# A nanobody loop against a TusA-related sulfurtransferase

The starting design is a nanobody that rests its CDR3 loop against a largely helical surface of a TusA-related sulfurtransferase from Marinomonas. All structures and binding effects here are computed, and none has been checked by experiment.

Target: MLPIDTTEYDVFIDALEDRCPMPLLKTKMALTKMSMNGRLCIVASDEGSMKDIPRYIEMSEYIMEQSQIIDGVYMFVIRKGDV

Starting design: EVQLLESGGGLVQAGDSLRLSCAASGRTSSIAVMGWFRQAPGKEREFVAAIIWRDGSTYYADSVKGRFTISRDNAKNTVYLQMNSLKPEDTAIYYCAADTFAFLALLENEEWYDYWGQGTQVTVSS

Folding the sequences together gives this model.
């Protein structure tokens, strides 16, 4: 069970049933289309996503606001641009 | 932004060679990967080749390996696709694509690439 209030985010991605590299692809596609200063939340269970998504964000202009594990689920909150 | 312009397409005979060019303009310093895709009549667009800008590493679809060579000219921000031993099944519109981030697991996935050229027709007659 995920105690996440999805209404806090401009985009929410449920990638719990996706395998690498699909969570990363979904993240990139959403950030590309998202408004500046918007916030994306993605949840995933694939262990590869723990590495791929943070690495992509670190090399990008996006900002990782949260990166955590809740009940075996990886949660990332990413902001597009400066606030 | 990045703009891509293909050239070099045409009509050739089976067994001939042809070289495609893709010139990049705009914010070209941000390019991390460039590649070629193709779409034959009645088929889905498919990966052909990609080159990683930073180290020059190249990747090919199995159907073209050994016959096609992707290369680059860093000074001109241009990639080339040398196509040798052409077959009728190579007939397609060839698209140049680029992105600002290279991720090896997604090099063959067209959805990864943000920038696209208009395409150039290659027709190989038997």
């Amino acid at each position: 069970m995920l105690p996440i209030d999805t209404t806090e985010y401009d985009v929410f991605i449920d990638a719990l049933e996706d395998r690498c590299p699909m969570p990363l692809l979904k993240t990139k596609m959403a950030l590309t289309k998202m408004s500046m200063n918007g916030r994306l939340c993605i949840v995933a269970s694939d262990e590869g996503s723990m590495k791929d998504i943070p690495r992509y964000i670190e090399m990008s202009e996006y900002i990782m606001e949260q990166s955590q594990i809740i009940d075996g689920v990886y949660m990332f909150v990413i902001r597009k641009g400066d606030v | 932004e990045v703009q891509l312009l293909e050239s070099g397409g045409g009509l050739v005979q089976a067994g001939d060679s042809l070289r495609l060019s893709c010139a990049a303009s705009g914010r070209t310093s941000s390019i991390a990967v460039m590649g070629w895709f193709r779409q034959a009549p009645g088929k889905e667009r498919e990966f052909v080749a990609a080159i990683i800008w930073r180290d020059g590493s190249t990747y090919y679809a199995d159907s073209v390996k050994g016959r096609f060579t992707i290369s680059r000219d860093n000074a001109k921000n241009t990639v080339y696709l040398q196509m040798n031993s052409l077959k009728p099944e190579d007939t397609a519109i060839y698209y140049c694509a680029a992105d600002t981030f290279a991720f090896l697991a997604l090099l063959e996935n067209e959805e990864w690439y943000d920038y696209w050229g208009q395409g150039t027709q290659v027709t190989v007659s038997s």

Numbering runs sequentially along each chain, without an antibody scheme. The binder's Trp112 lies against target Leu24, Leu25, Lys28 and Tyr56, while its Asp99 and Asp114 form salt bridges with that same lysine. Each step edits the template, meaning the best design so far.

## Around target Lys28

Step 1. Binder Asp99 pairs with target Lys28, and Trp112 adds a backbone hydrogen bond to that lysine. What does Asp99Asn/Trp112Glu do?

Prediction: The variant is predicted to bind far worse and cannot be placed reliably. Losing a charge pair and putting a carboxylate among leucines could both contribute.

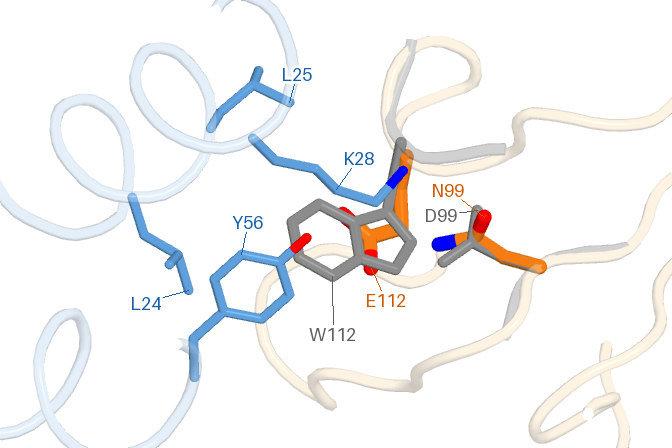
Asp99Asn/Trp112Glu is overlaid on the earlier pose, with old side chains gray, new ones orange, and target Leu24, Leu25, Lys28 and Tyr56 blue. These views use one predicted model apiece and draw its polar contacts as dashes; the text goes by what most predictions agree on, which may be fewer bonds.

Step 2. Binder Phe101 touches target Tyr56 and Met59, Phe103 touches Leu24 and Asp52, and Glu111 touches Leu25 and Met29. How does Phe101Pro/Phe103Tyr/Glu111Lys fare?

Prediction: Far worse binding is expected, with no dependable pose. Proline may distort the loop, though the edits cannot be judged separately.

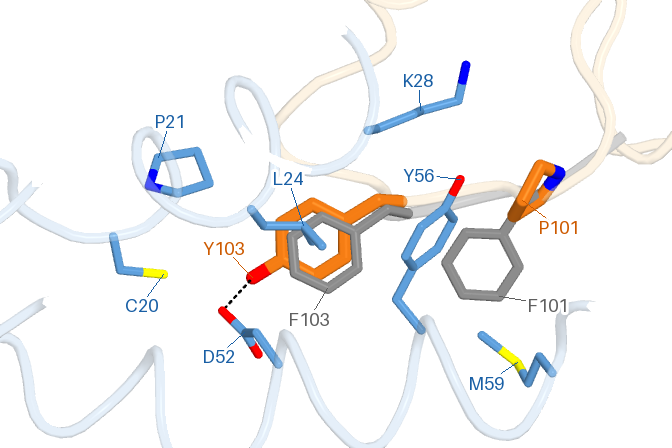
Phe101Pro and Phe103Tyr appear near target Leu24, Asp52, Tyr56 and Met59.

Step 3. Binder Ala105 meets target Pro21, while Glu111 and Trp112 share target Leu25. What follows from Ala105Trp/Glu111Trp/Trp112Leu?

Prediction: It is predicted to bind far worse, and its placement is uncertain. The new rings may crowd the interface, or leucine may underfill the space Trp112 leaves.

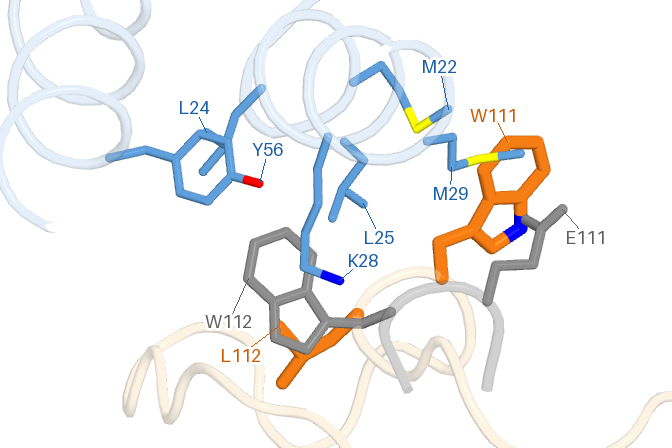
Glu111Trp and Trp112Leu appear near target Leu24, Leu25, Lys28 and Met29.

Step 4. What if Asp99Phe/Phe101Arg replaces the binder's acid beside target Lys28 and its ring against Tyr56 and Met59?

Prediction: Modelled binding is far worse, without a settled pose. Removing a salt bridge and bringing charge to a hydrophobic patch are both plausible causes.

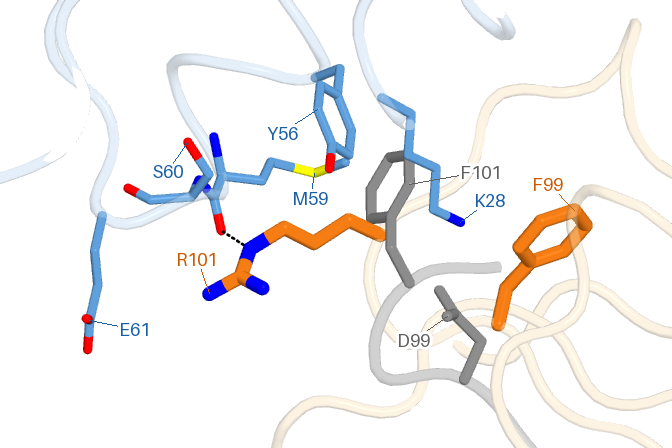
Asp99Phe/Phe101Arg is shown with target Lys28, Tyr56 and Met59.

Step 5. How about the small side chains of Asp99Gly/Ala105Ser, where the binder meets target Lys28 and Pro21?

Prediction: This variant is predicted to bind worse, and its contacts are uncertain. The missing acid is a reasonable suspect, but serine may share the cost. The starting design remains the template.

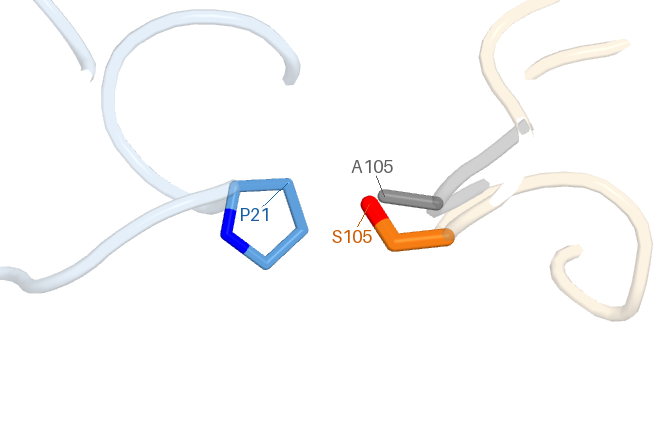
Ala105Ser is shown beside target Pro21.

## The target surface from Asp52 to Glu61

Step 6. Binder Thr100 has no consistent contact with the target. Does Thr100Arg matter?

Prediction: The design is predicted to bind better and becomes the template. Arg100 forms a salt bridge with target Glu61, apparently because its long, positive side chain reaches an acid that threonine cannot.

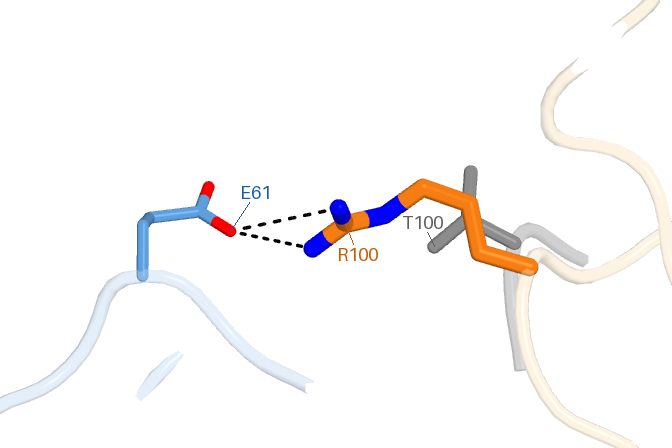
Thr100Arg is shown beside target Glu61.

Step 7. Binder Phe101 now touches target Tyr56, Met59 and Ser60, and Glu111 still meets Leu25 and Met29. What does Phe101Ile/Glu111Asp change?

Prediction: Expected binding is about the same, so the template stays. Both replacements keep those contacts, and binder Leu106 gains target Leu24. Position 101 seems able to work without an aromatic ring.

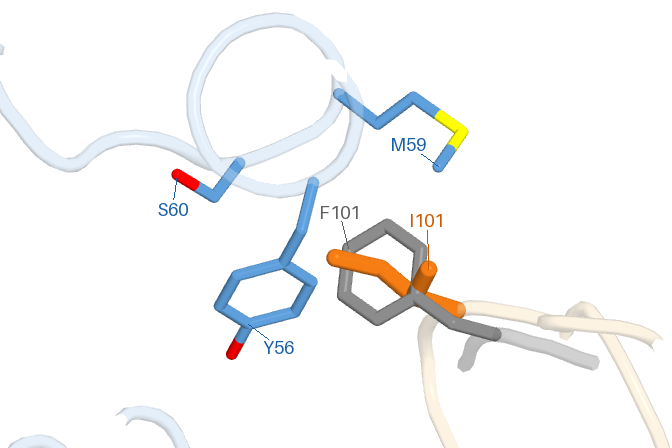
Phe101Ile appears with target Tyr56, Met59 and Ser60.

Step 8. Binder Asp99, Phe101 and Phe103 meet target Lys28, the Tyr56 patch and Leu24, respectively. Where does Asp99Thr/Phe101Leu/Phe103Tyr lead?

Prediction: It is predicted to bind far worse, with no trustworthy pose. Every variant lacking Asp99 loses ground, which suggests its charge matters, although it is never edited alone.

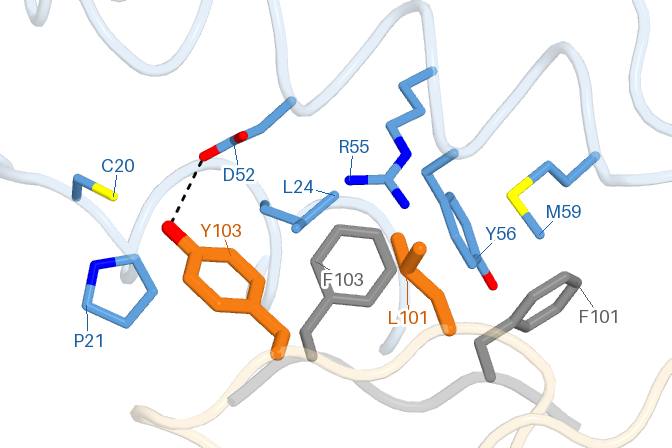
Phe101Leu and Phe103Tyr appear near target Leu24, Asp52, Tyr56 and Met59.

Step 9. Binder Phe103 touches only target Leu24, while Glu111 lies against Leu25 and Met29. What happens when Phe103Trp/Glu111Gly enlarges one and shrinks the other?

Prediction: Better binding is predicted, and both edits enter the template. Trp103 keeps target Leu24 and adds Asp52, Arg55, Tyr56 and Met59. Gly111 only grazes its old partners, and binder Asp114 gains a hydrogen bond to target Thr32. The broader ring probably fills more surface, but glycine may also help the loop settle.

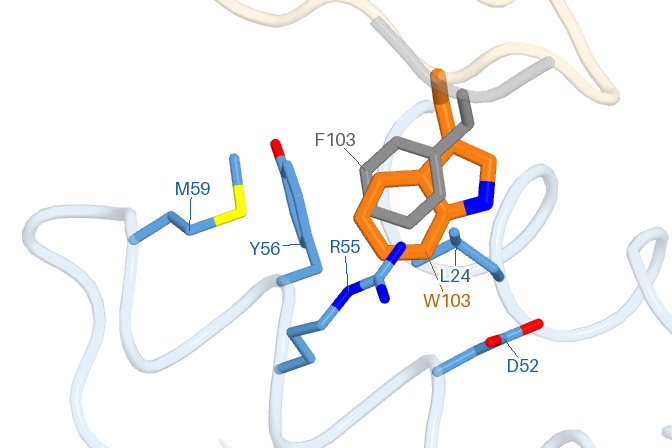
Phe103Trp is shown with target Leu24, Asp52, Arg55, Tyr56 and Met59.

## The hydrophobic patches at target Leu25 and Tyr56

Step 10. Binder Leu106 sits against target Pro21, Leu24 and Leu25. How does a larger side chain, Leu106Phe, do here?

Prediction: The variant is predicted to bind far worse. Phenylalanine touches the same residues, so the contacts do not explain the loss. Its flat, rigid ring may fit less well than branched leucine.

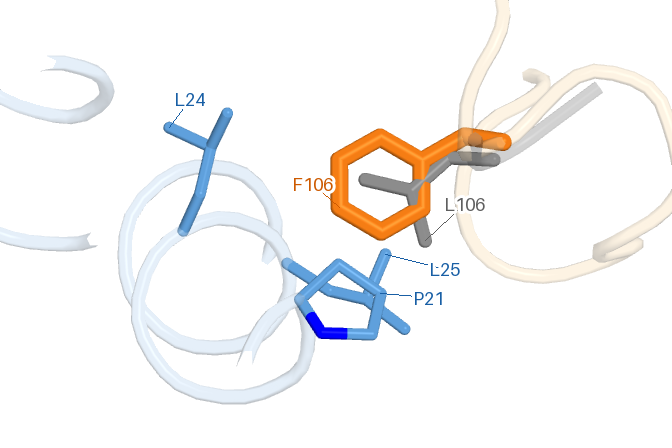
Leu106Phe appears with target Pro21, Leu24 and Leu25.

Step 11. Binder Leu106 and Trp112 share target Leu24 and Leu25, while Gly111 brushes Leu25 and Met29. What comes of Leu106Lys/Gly111Glu/Trp112Phe?

Prediction: Computed binding is far worse, and the pose is unresolved. Earlier templates accommodate Glu111, so suspicion falls on the charge at 106 and the smaller ring at 112.

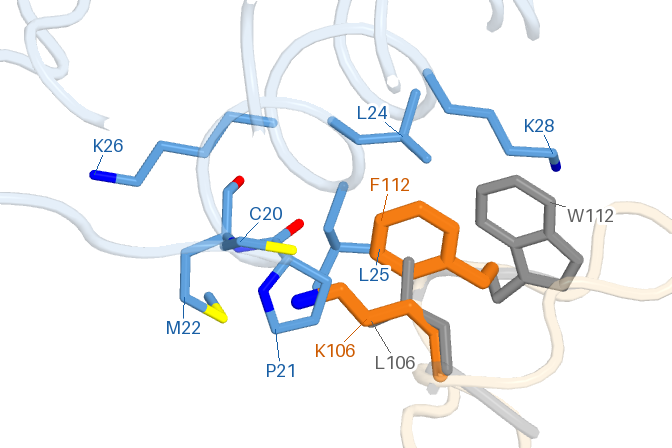
Leu106Lys and Trp112Phe are overlaid on the earlier pose near target Pro21, Leu24, Leu25 and Lys28.

Step 12. Binder Phe101 covers target Tyr56, Met59 and Ser60. What does Phe101Trp make of this patch?

Prediction: It is predicted to bind worse. Tryptophan keeps Tyr56 and Met59 but loses Ser60, perhaps because its bulk forces a different angle.

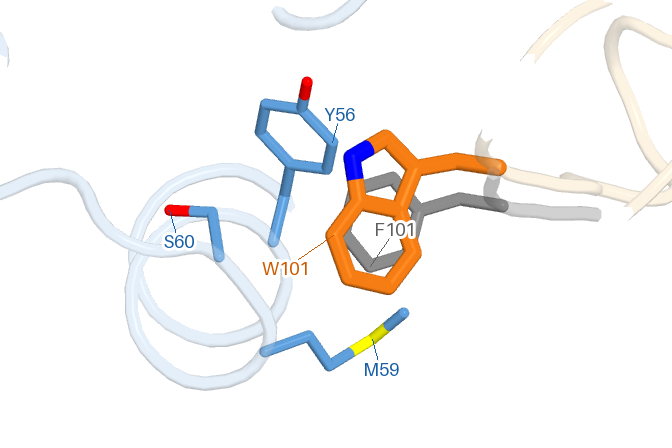
Phe101Trp is shown with target Tyr56, Met59 and Ser60.

## The rim and its neighbors

Step 13. Binder Arg54 in CDR2 and Ala102 in CDR3 make no lasting target contact, while Asn109 touches target Leu25. What is the effect of Arg54Ser/Ala102Val/Asn109His?

Prediction: The design is predicted to bind better, and all three edits join the template. His109 still touches Leu25 and the other two remain without steady partners, so the contacts leave the gain unexplained.

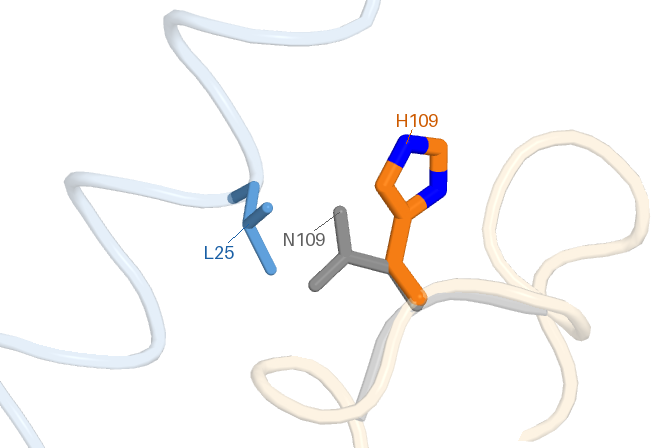
Asn109His appears beside target Leu25.

Step 14. Binder Ala32 in CDR1 and Leu104 in CDR3 lack regular target partners, and Ala105 touches target Pro21. Does Ala32Gly/Leu104Pro/Ala105Gln shift the balance?

Prediction: Modelled binding is essentially unchanged, and the template is kept. Gln105 only skims Pro21 and the others gain no contact, suggesting fairly tolerant positions.

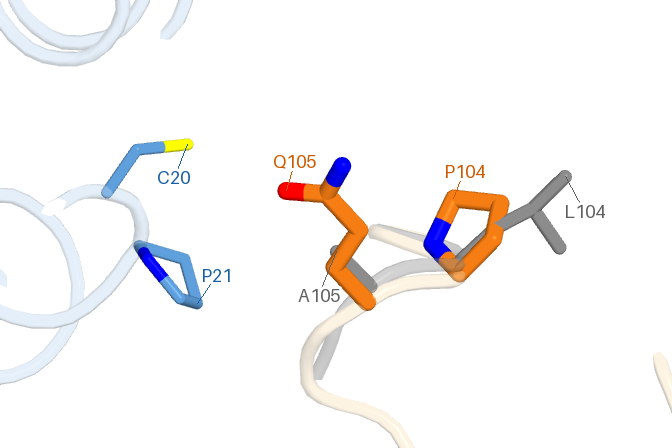
Leu104Pro and Ala105Gln appear near target Cys20 and Pro21.

Step 15. What if Leu106Asn puts a polar side chain where the binder's leucine meets target Pro21, Leu24 and Leu25?

Prediction: Far worse binding is expected. Asn106 keeps Pro21 and Leu25 but loses Leu24, even as binder Trp103 picks up contact with target Met59. An amide probably gives up water here without finding hydrogen bonds in return.

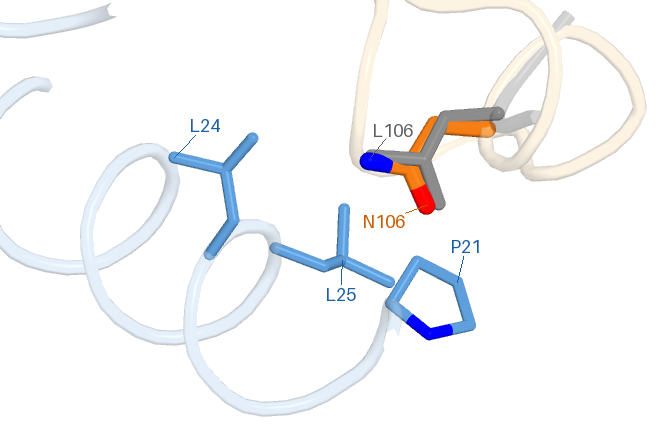
Leu106Asn is shown with target Pro21, Leu24 and Leu25.

Step 16. Binder Arg100 pairs with target Glu61, while Asp114 pairs with Lys28 and hydrogen-bonds to Thr32. How does Arg100Asn/Asp114Tyr compare?

Prediction: It is predicted to bind worse. Asn100 has no steady partner, and Tyr114 merely rests against Thr32. The lost salt bridges and hydrogen bond likely explain the decline, though each edit's share is unknown.

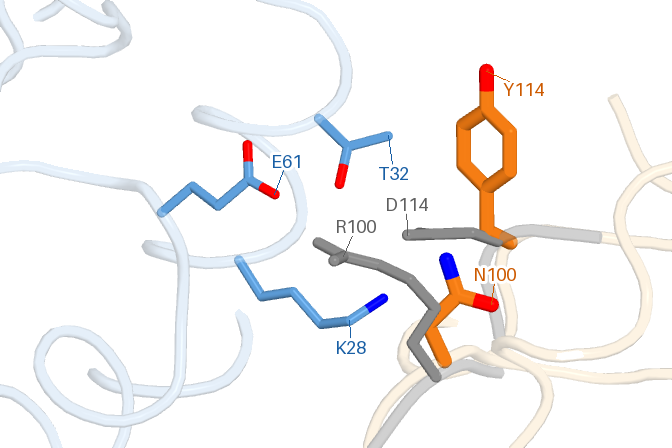
Arg100Asn/Asp114Tyr appears with target Lys28, Thr32 and Glu61.

## The whole interface

The best design is the template from step 13, carrying Arg54Ser/Thr100Arg/Ala102Val/Phe103Trp/Asn109His/Glu111Gly. It is predicted to bind far better than the start, with moderate confidence in the modelled interface.

Final design: EVQLLESGGGLVQAGDSLRLSCAASGRTSSIAVMGWFRQAPGKEREFVAAIIWSDGSTYYADSVKGRFTISRDNAKNTVYLQMNSLKPEDTAIYYCAADRFVWLALLEHEGWYDYWGQGTQVTVSS

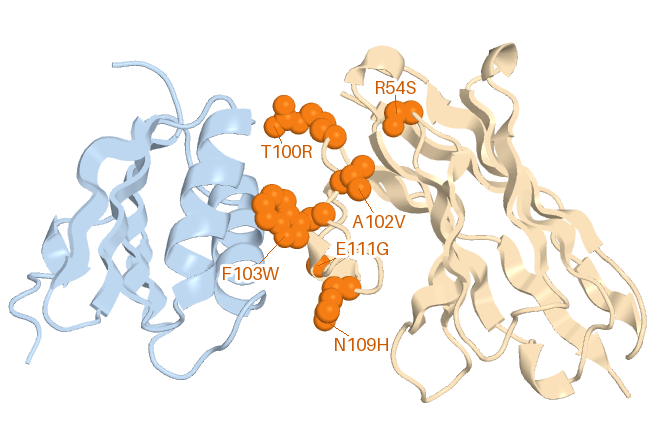
The final complex shows the target in pale blue and the binder in pale orange, with side chains that differ from the start as orange spheres.

The predictions favor a CDR3 with a hydrophobic center flanked by complementary charges. In the center, binder Trp112 and Leu106 cover target Leu24 and Leu25, Trp103 spreads from Leu24 to Tyr56, and phenylalanine, or apparently isoleucine, at 101 meets Tyr56, Met59 and Ser60. Around them, binder Asp99 and Asp114 pair with target Lys28, and Arg100 pairs with Glu61.

Single edits give the clearest support to arginine at binder position 100 and leucine at 106, while the case for Asp99, Trp103, Trp112 and Asp114 rests on contacts and combined edits. The predictions argue against an aromatic or polar replacement at 106, tryptophan at 101, and combinations that remove Trp112 or the salt bridges.